Reading a minibinder against an AIDA repeat-containing protein

The surface this binder covers is a leucine-rich strand, flanked by aromatic side chains, a short helical turn and several loops. It belongs to an AIDA repeat-containing protein from Escherichia coli, and the sequence used may be just one domain.

Target sequence: HQYGTFSIASNLATNMLLENGGNLLVLAGTEARDSTVGNGGAMQNLGQDFATKVNSGGQYTLGRSKDEFQALARAEDLLIAGGTAIVYAGTLADASVSGATGSLSLMTPRDNVTPVKLEGVVRITDSATLTIGNGVDTTLADLTAA

Starting minibinder, 68 residues: ELIKYFDEEDIEEALDALSYMFPDYSEEEIREIYDSLEGIELYKSKSSLILIVEYEGNTYIIMKALPN

A model of the two together, with the target as the first chain:
Amino acid sequence: HQYGTFSIASNLATNMLLENGGNLLVLAGTEARDSTVGNGGAMQNLGQDFATKVNSGGQYTLGRSKDEFQALARAEDLLIAGGTAIVYAGTLADASVSGATGSLSLMTPRDNVTPVKLEGVVRITDSATLTIGNGVDTTLADLTAA
Amino acid sequence: ELIKYFDEEDIEEALDALSYMFPDYSEEEIREIYDSLEGIELYKSKSSLILIVEYEGNTYIIMKALPN
Repeated sequence: HQYGTFSIASNLATNMLLENGGNLLVLAGTEARDSTVGNGGAMQNLGQDFATKVNSGGQYTLGRSKDEFQALARAEDLLIAGGTAIVYAGTLADASVSGATGSLSLMTPRDNVTPVKLEGVVRITDSATLTIGNGVDTTLADLTAA
Repeated sequence: ELIKYFDEEDIEEALDALSYMFPDYSEEEIREIYDSLEGIELYKSKSSLILIVEYEGNTYIIMKALPN
């Protein structure tokens, strides 16, 4: 199977294409870059992720596996282009959510879980949905809608 | 490096990685999944592993850091 490129010595996956039952789990201490989550694909991020695009039918989560919440998990430059993303813990920076099916949900922190942090510019366009749970830390974020 | 012959540690590491992908399953259920895999590849370095499994027609890729 060809899903993208792995660098085991660098704990890194790049250019992953996840669709049609393809699933990627990035655990703490590992990293993904430049991936695409398409229809029927999924990505769960408990490590570091950069420049992932989540298209319609794709599913993305940040900061949770089992009953563990990872406060150090981070996603940057996340482009939710019709797909669905849920942030349970960690930090999300410089995100865009677009399209009528596009959805980004920032969850209210569970007891004793560090609140989700939102940083940088977060844009909502083209009738997309942004849901911000009570207690999410938005003090370092600029939210814009078009 | 691709691991061709799994020793007991490789099997336990694979089972552990699978438990993160299927978090609601018991240890016994994870072993049943392992025994039912349609494909398995394990790549290891000193710092990480990558487990790739085929299960019920889906591909699951787990990246996990190894302790020093």

Every structure here is computed, and every verdict on binding comes from a prediction about the interface, not from a measurement.

At the start, the binder's third strand pairs with the target's strand through backbone hydrogen bonds from Thr59, Ile61 and Met63. Its other strands cover target Phe6 and Ile8, while its first helix lies against target Leu25 and Leu27. Each mutant is made from the best design so far, the incumbent, and compared with it.

Binder Ile62, on the pairing strand, rests against target Leu25 and Leu27. Can you tell whether Ile62Leu improves affinity? No, predicted affinity drops. Leucine reaches the same target residues and binder Tyr20 picks up contacts, but binder Ser45 and Ser47 lose their hydrogen bonds to the target. Isoleucine branches close to the backbone, which suits a strand, so moving the branch may subtly shift the whole sheet.

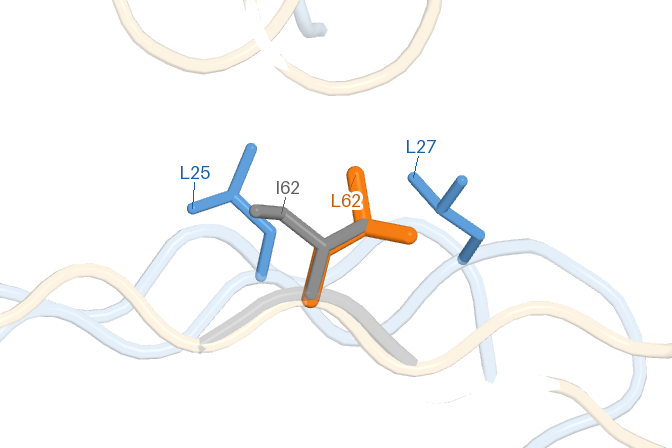
Ile62Leu beside target Leu25 and Leu27, with the old side chain gray, the new one orange and the target's residues blue. Throughout, dashed lines are the polar contacts of just the one model drawn; some don't hold up in repeat predictions, and the text doesn't count them.

Binder Tyr43, on the first strand, leans on target Ile8, and binder Glu54, on the second, hydrogen-bonds to target Tyr3. Gain, loss or no change from Tyr43Arg with Glu54Asn? A large predicted loss, with no reliable placement of the binder. One mutation puts a charge beside a greasy side chain and the other shortens a polar one. Either could be responsible.

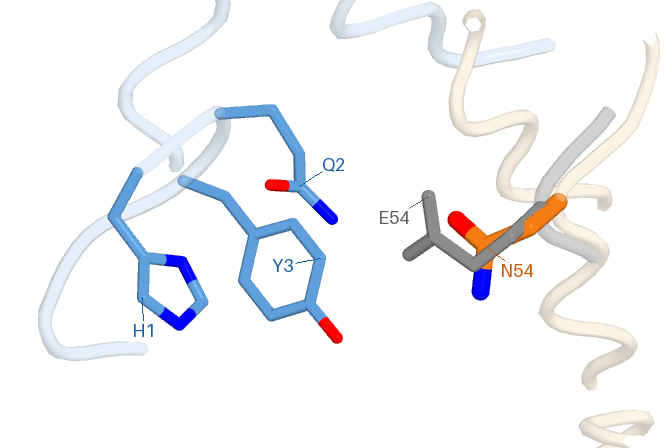
Glu54Asn near target His1, Gln2 and Tyr3.

Binder Thr59 touches target Tyr3 and pairs its backbone with target Gly21 and Asn23. Binder Met63 nestles among target Leu12, Ala13, Leu24 and Thr30. Is the mutant carrying Thr59Gln and Met63Trp a weaker or stronger partner? Far weaker, the prediction suggests, and no trustworthy complex emerges. Tryptophan may be too bulky for the pocket and glutamine less suited to the strand, but their effects cannot be separated.

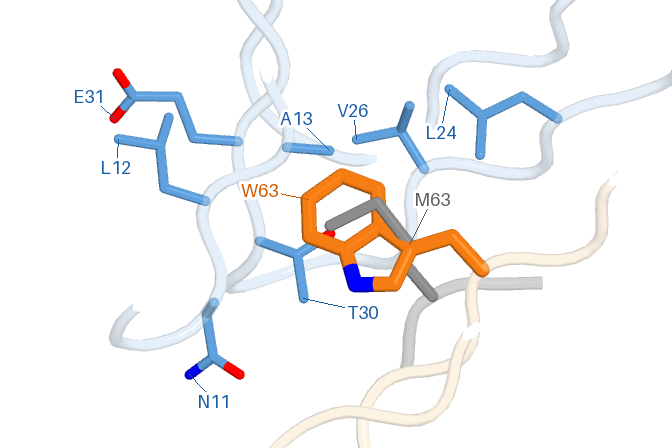
Met63Trp among target Leu12, Ala13, Leu24 and Thr30.

True or false: Ile62Gly, at the binder position that meets target Leu25 and Leu27, would boost affinity. False; computed affinity falls sharply, and the binder finds no settled position. Glycine offers the leucines no side chain and probably loosens a strand that needs to stay extended.

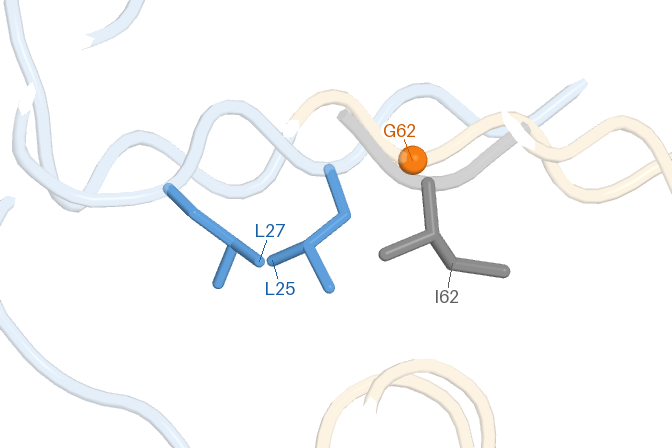
Ile62Gly next to target Leu25 and Leu27.

Binder Ser19, in the first helix, has no lasting contact with the target. How would Ser19Glu change the interaction? It is predicted to weaken it. The glutamate makes no lasting contact either, so the contacts do not explain the result.

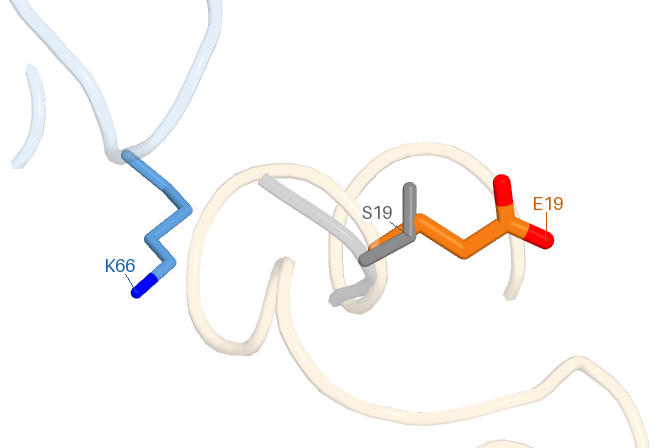
Ser19Glu shown with target Lys66.

Binder Lys44, on the first strand, only grazes target Ile8. Could Lys44Phe give a tighter hold? No, the modelled hold is looser. The ring also just grazes Ile8, while binder Tyr43 slips off that residue and binder Met63 off target Leu24. Added hydrophobic bulk seems to disturb existing packing without supplying any of its own.

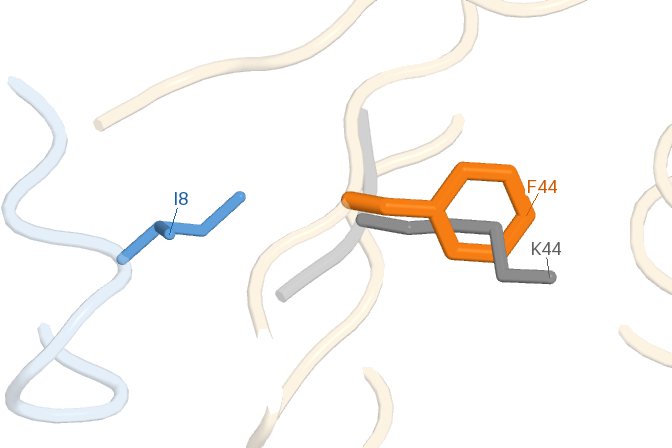
Lys44Phe near target Ile8.

The incumbent still has Ile62 against target Leu25 and Leu27. Would you say that Ile62Phe improves affinity? No, predicted affinity drops steeply, and the binding arrangement becomes uncertain. Phenylalanine is amply hydrophobic, so the likely trouble is shape: a broad, rigid ring in place of a compact, branched side chain.

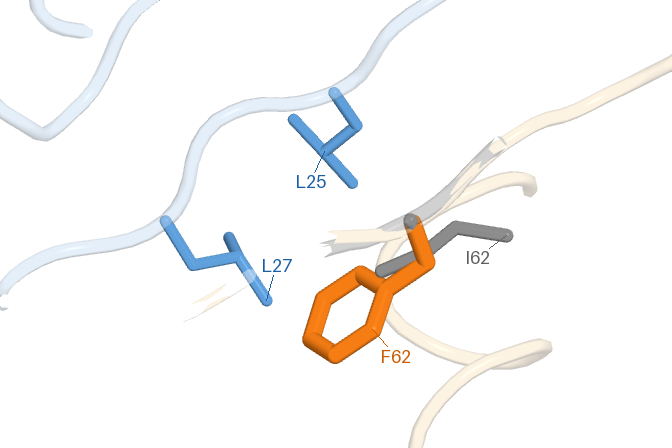
Ile62Phe laid onto the earlier design's pose, by target Leu25 and Leu27.

Gain, loss or no change from Ile62Arg, facing that same pair of target leucines? A heavy computed loss, again without a dependable complex. The leucines offer nothing to balance a charge. Together with the leucine, glycine and phenylalanine mutants, this suggests that the site wants both isoleucine's greasiness and its shape.

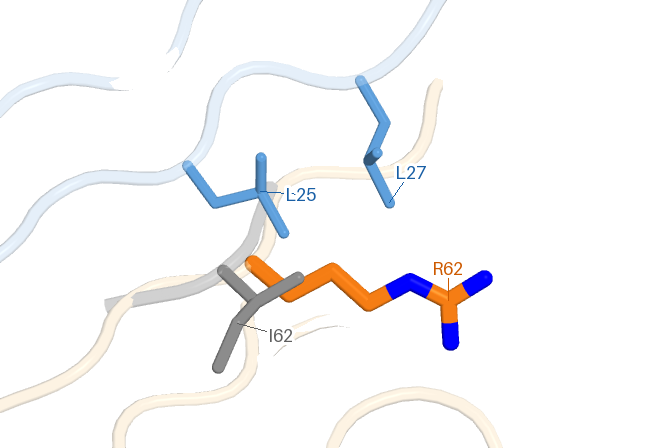
Ile62Arg laid onto the earlier design's pose, by target Leu25 and Leu27.

Binder Met63 fills the pocket of target Leu12, Ala13, Leu24 and Thr30, while its backbone bonds to target Leu25 and Leu27. Is the Met63Ala mutant a weaker or stronger partner? Much weaker, it appears from the model, which cannot place it convincingly. Alanine has the same backbone groups but would leave the pocket mostly empty, so the side chain itself seems to be an anchor.

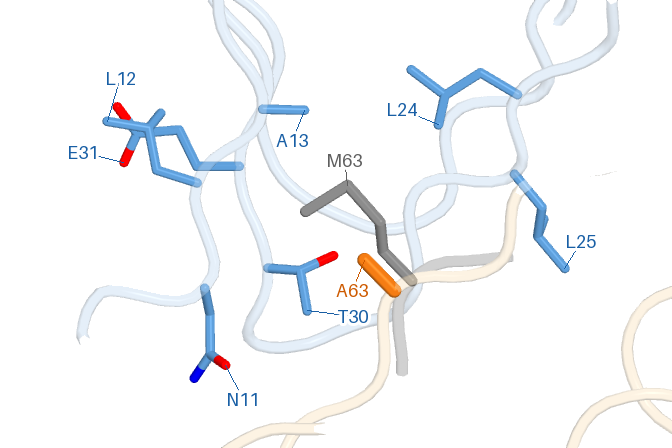
Met63Ala with target Leu12, Ala13, Leu24 and Thr30.

True or false: Glu54Met, replacing the binder's hydrogen-bond partner for target Tyr3, would boost affinity. False; predicted affinity stays about level, and the incumbent stands. Methionine merely brushes Tyr3. Binder Tyr43 also loses touch with target Ile8, and binder Thr59 gives up a hydrogen bond to target Asn23. Evidently the glutamate's bond is dispensable, at least when a side chain of similar length takes its place.

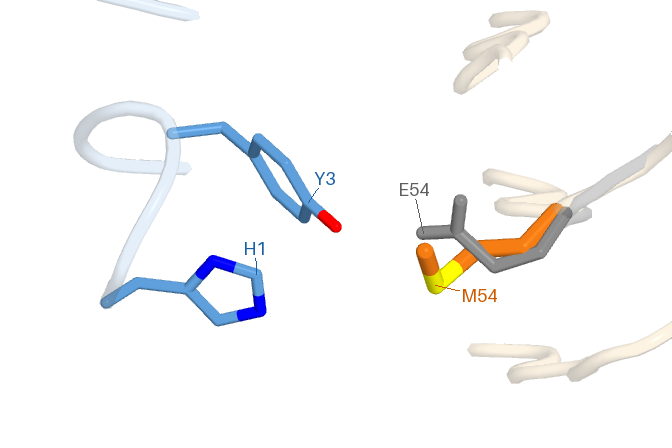
Glu54Met near target His1 and Tyr3.

Binder Thr59 lies against target Tyr3 and pairs with target Gly21 and Asn23. How would Thr59Arg change the interaction? It is expected to weaken it greatly. Arginine keeps the backbone pairing and touches target Gln2 as well as Tyr3, but binder Glu54 loses its bond to Tyr3 and binder Met63 its contact with target Leu12. A long side chain here may nudge the strand out of its best seating, which would also fit the earlier mutant containing glutamine.

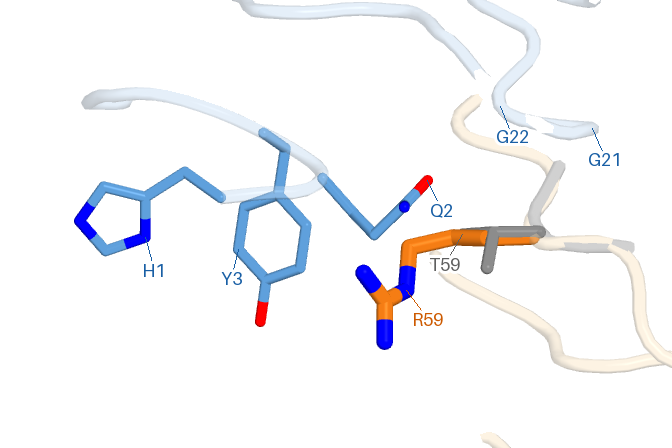
Thr59Arg among target Gln2, Tyr3 and Gly21.

Binder Pro23, in the loop after the first helix, touches target Lys66. Could Pro23Phe give a tighter hold? Yes, the predicted hold is tighter, and this mutant becomes the incumbent. Phenylalanine lies against both Arg64 and Lys66 of the target, although binder Tyr43 leaves target Ile8. Arginine and lysine have long carbon stems and positive tips, both good company for an aromatic ring, which may explain the gain.

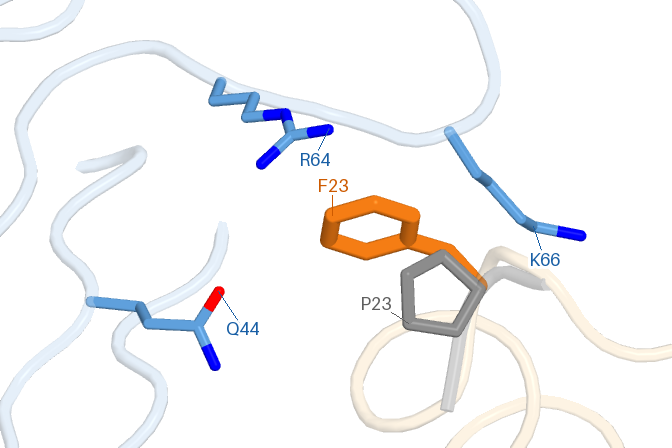
Pro23Phe beside target Arg64 and Lys66.

Binder Asn58 rests on target Gly21, and binder Met63 occupies its pocket by target Leu12 and Leu24. Can you tell whether Asn58His with Met63Tyr improves affinity? No, computed affinity drops a long way. Histidine scarcely reaches Gly21. Tyrosine keeps the strand pairing and hydrogen-bonds to the backbone of target Asn11, Leu12, Ala13 and Glu31, but it no longer packs against Leu24. Binder Ser45 and Thr59 also lose backbone partners on the target. The ring may force a poorer fit despite its new bonds, though the histidine could share the blame.

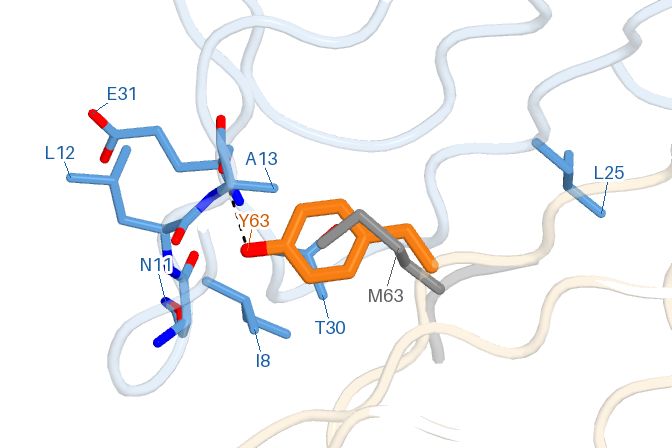
Met63Tyr among target Asn11, Leu12, Ala13, Thr30 and Glu31.

Binder Ser45, on the first strand, touches target Ile8 and hydrogen-bonds to its backbone. Gain, loss or no change from Ser45Gly? Essentially no predicted change, so the serine stays. Glycine hardly meets Ile8, which suggests that the lost bond is worth little. An exposed hydroxyl can often bond to water just as well.

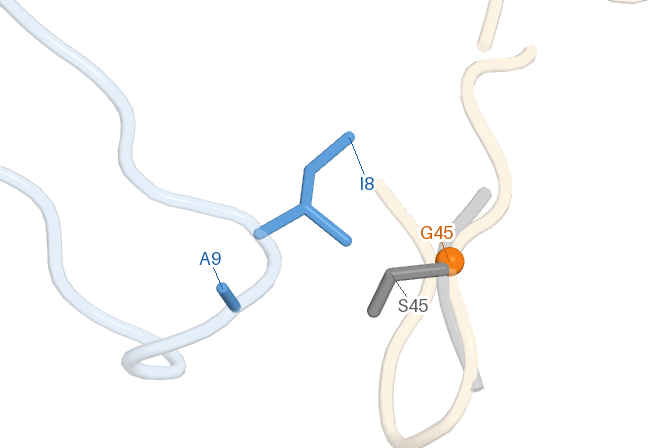
Ser45Gly near target Ile8 and Ala9.

Binder Ser48, on the second strand, hydrogen-bonds to target Asn11 and to the backbone of target Ile8. Is the Ser48Gly mutant a weaker or stronger partner? Stronger, it appears from the prediction, and it joins Pro23Phe in the incumbent. Glycine makes only glancing contact, but its neighbors rearrange. Binder Ser47 now bonds to the backbone of target Ala9 and holds Asn11 through its own backbone instead of its side chain, while binder Tyr43 returns to Ile8. Glycine's small size and flexibility probably let the turn settle more comfortably.

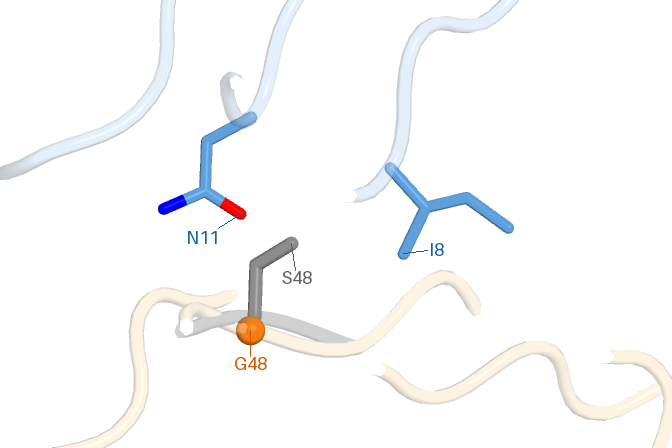
Ser48Gly beside target Ile8 and Asn11.

In this incumbent, binder Glu54 only skims target Tyr3. True or false: Glu54Asp would boost affinity. False; predicted affinity goes down severely, and the binder has no credible placement. So slight a contact does not explain so large a fall. Methionine is tolerated here, whereas aspartate and the mutant containing asparagine are not. Both short polar residues tend to be poor strand formers, so the binder's own sheet may be what suffers.

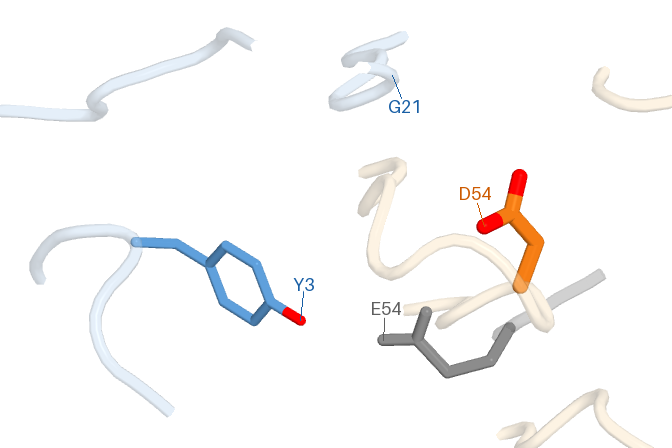
Glu54Asp laid onto the earlier design's pose, with target Tyr3 and Gly21.

Binder Tyr20, in the first helix, packs against target Leu27, and binder Ile50, on the second strand, covers target Phe6 and Ile8. How would Tyr20Glu with Ile50Val change the interaction? It is predicted to strengthen it, and both mutations pass into the incumbent. Glutamate still touches Leu27 and adds a salt bridge and a backbone hydrogen bond with target Arg64. Valine keeps isoleucine's partners. Binder Asp24 also comes to rest on target Lys66, and binder Tyr43 on target His1. Charge pairing is an attractive explanation, but neither mutation is tested alone.

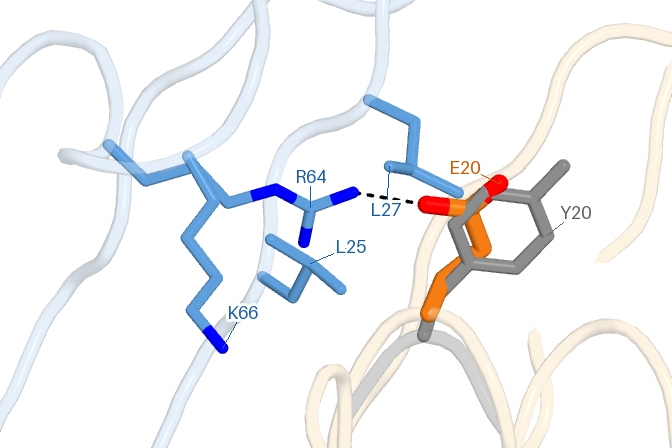
Tyr20Glu with target Leu27, Arg64 and Lys66.

Binder Met63 still sits among target Leu12, Ala13, Leu24 and Thr30. Could Met63Arg give a tighter hold? No, the modelled hold is far looser, and no convincing complex forms. Arginine is flexible like methionine, but it is longer and would carry a charge into a largely nonpolar pocket. Every replacement tried here is consistent with a need for a slim, uncharged side chain that fills the space.

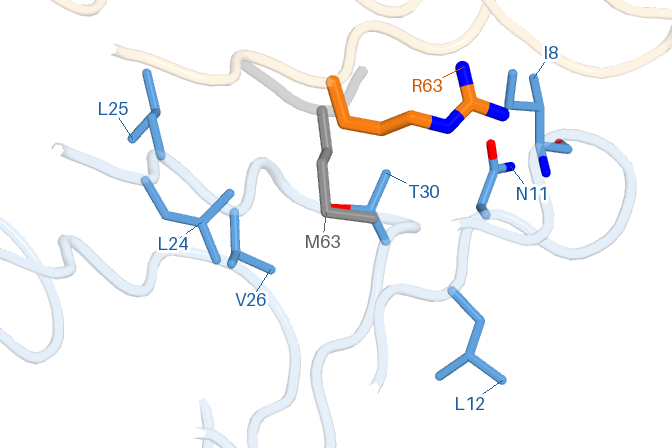
Met63Arg laid onto the earlier design's pose, among target Leu12, Leu24, Val26 and Thr30.

The best design overall carries Tyr20Glu, Pro23Phe, Ser48Gly and Ile50Val. It is predicted to bind far better than the starting design, and its interface is modelled with confidence.

Final sequence: ELIKYFDEEDIEEALDALSEMFFDYSEEEIREIYDSLEGIELYKSKSGLVLIVEYEGNTYIIMKALPN

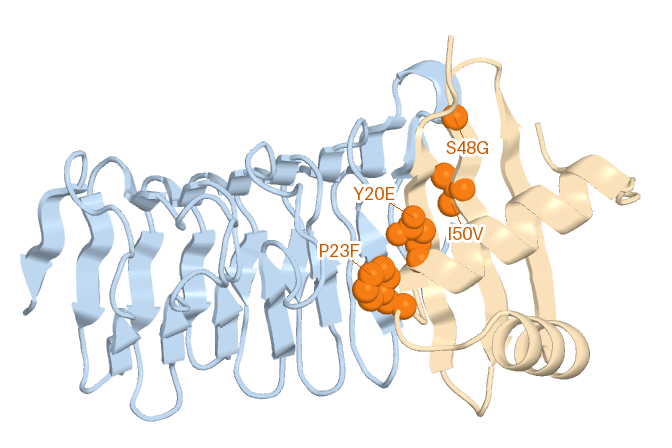
The whole final complex, with the target pale blue, the binder pale orange and the side chains that differ from the start as orange spheres.

What does this target want from a binder? The predictions favor a strand that pairs with the target's backbone from Gly21 to Leu27, with compact Thr59 beside target Tyr3, Ile62 against target Leu25 and Leu27, and Met63 in the pocket by target Leu12 and Leu24. Binder Ile61, never varied, packs on target Tyr3, Phe6 and Leu24, and a branched hydrophobic residue at binder position 50 covers target Phe6 and Ile8.

The predicted gains lie around that core. Target Arg64 and Lys66 welcome an aromatic ring at binder position 23, and in the final model they form salt bridges with binder Glu20 and Asp24, respectively. Near target Ile8 and Asn11, glycine is favored at binder position 48. The side-chain hydrogen bonds of binder Ser45 and Glu54 seem optional, though position 54 appears to need a long residue.

The predictions argue against shrinking, enlarging or charging binder positions 62 and 63, lengthening position 59, or putting aspartate at 54. They also disfavor glutamate at 19 and phenylalanine at 44, where the new side chains find nothing firm to hold.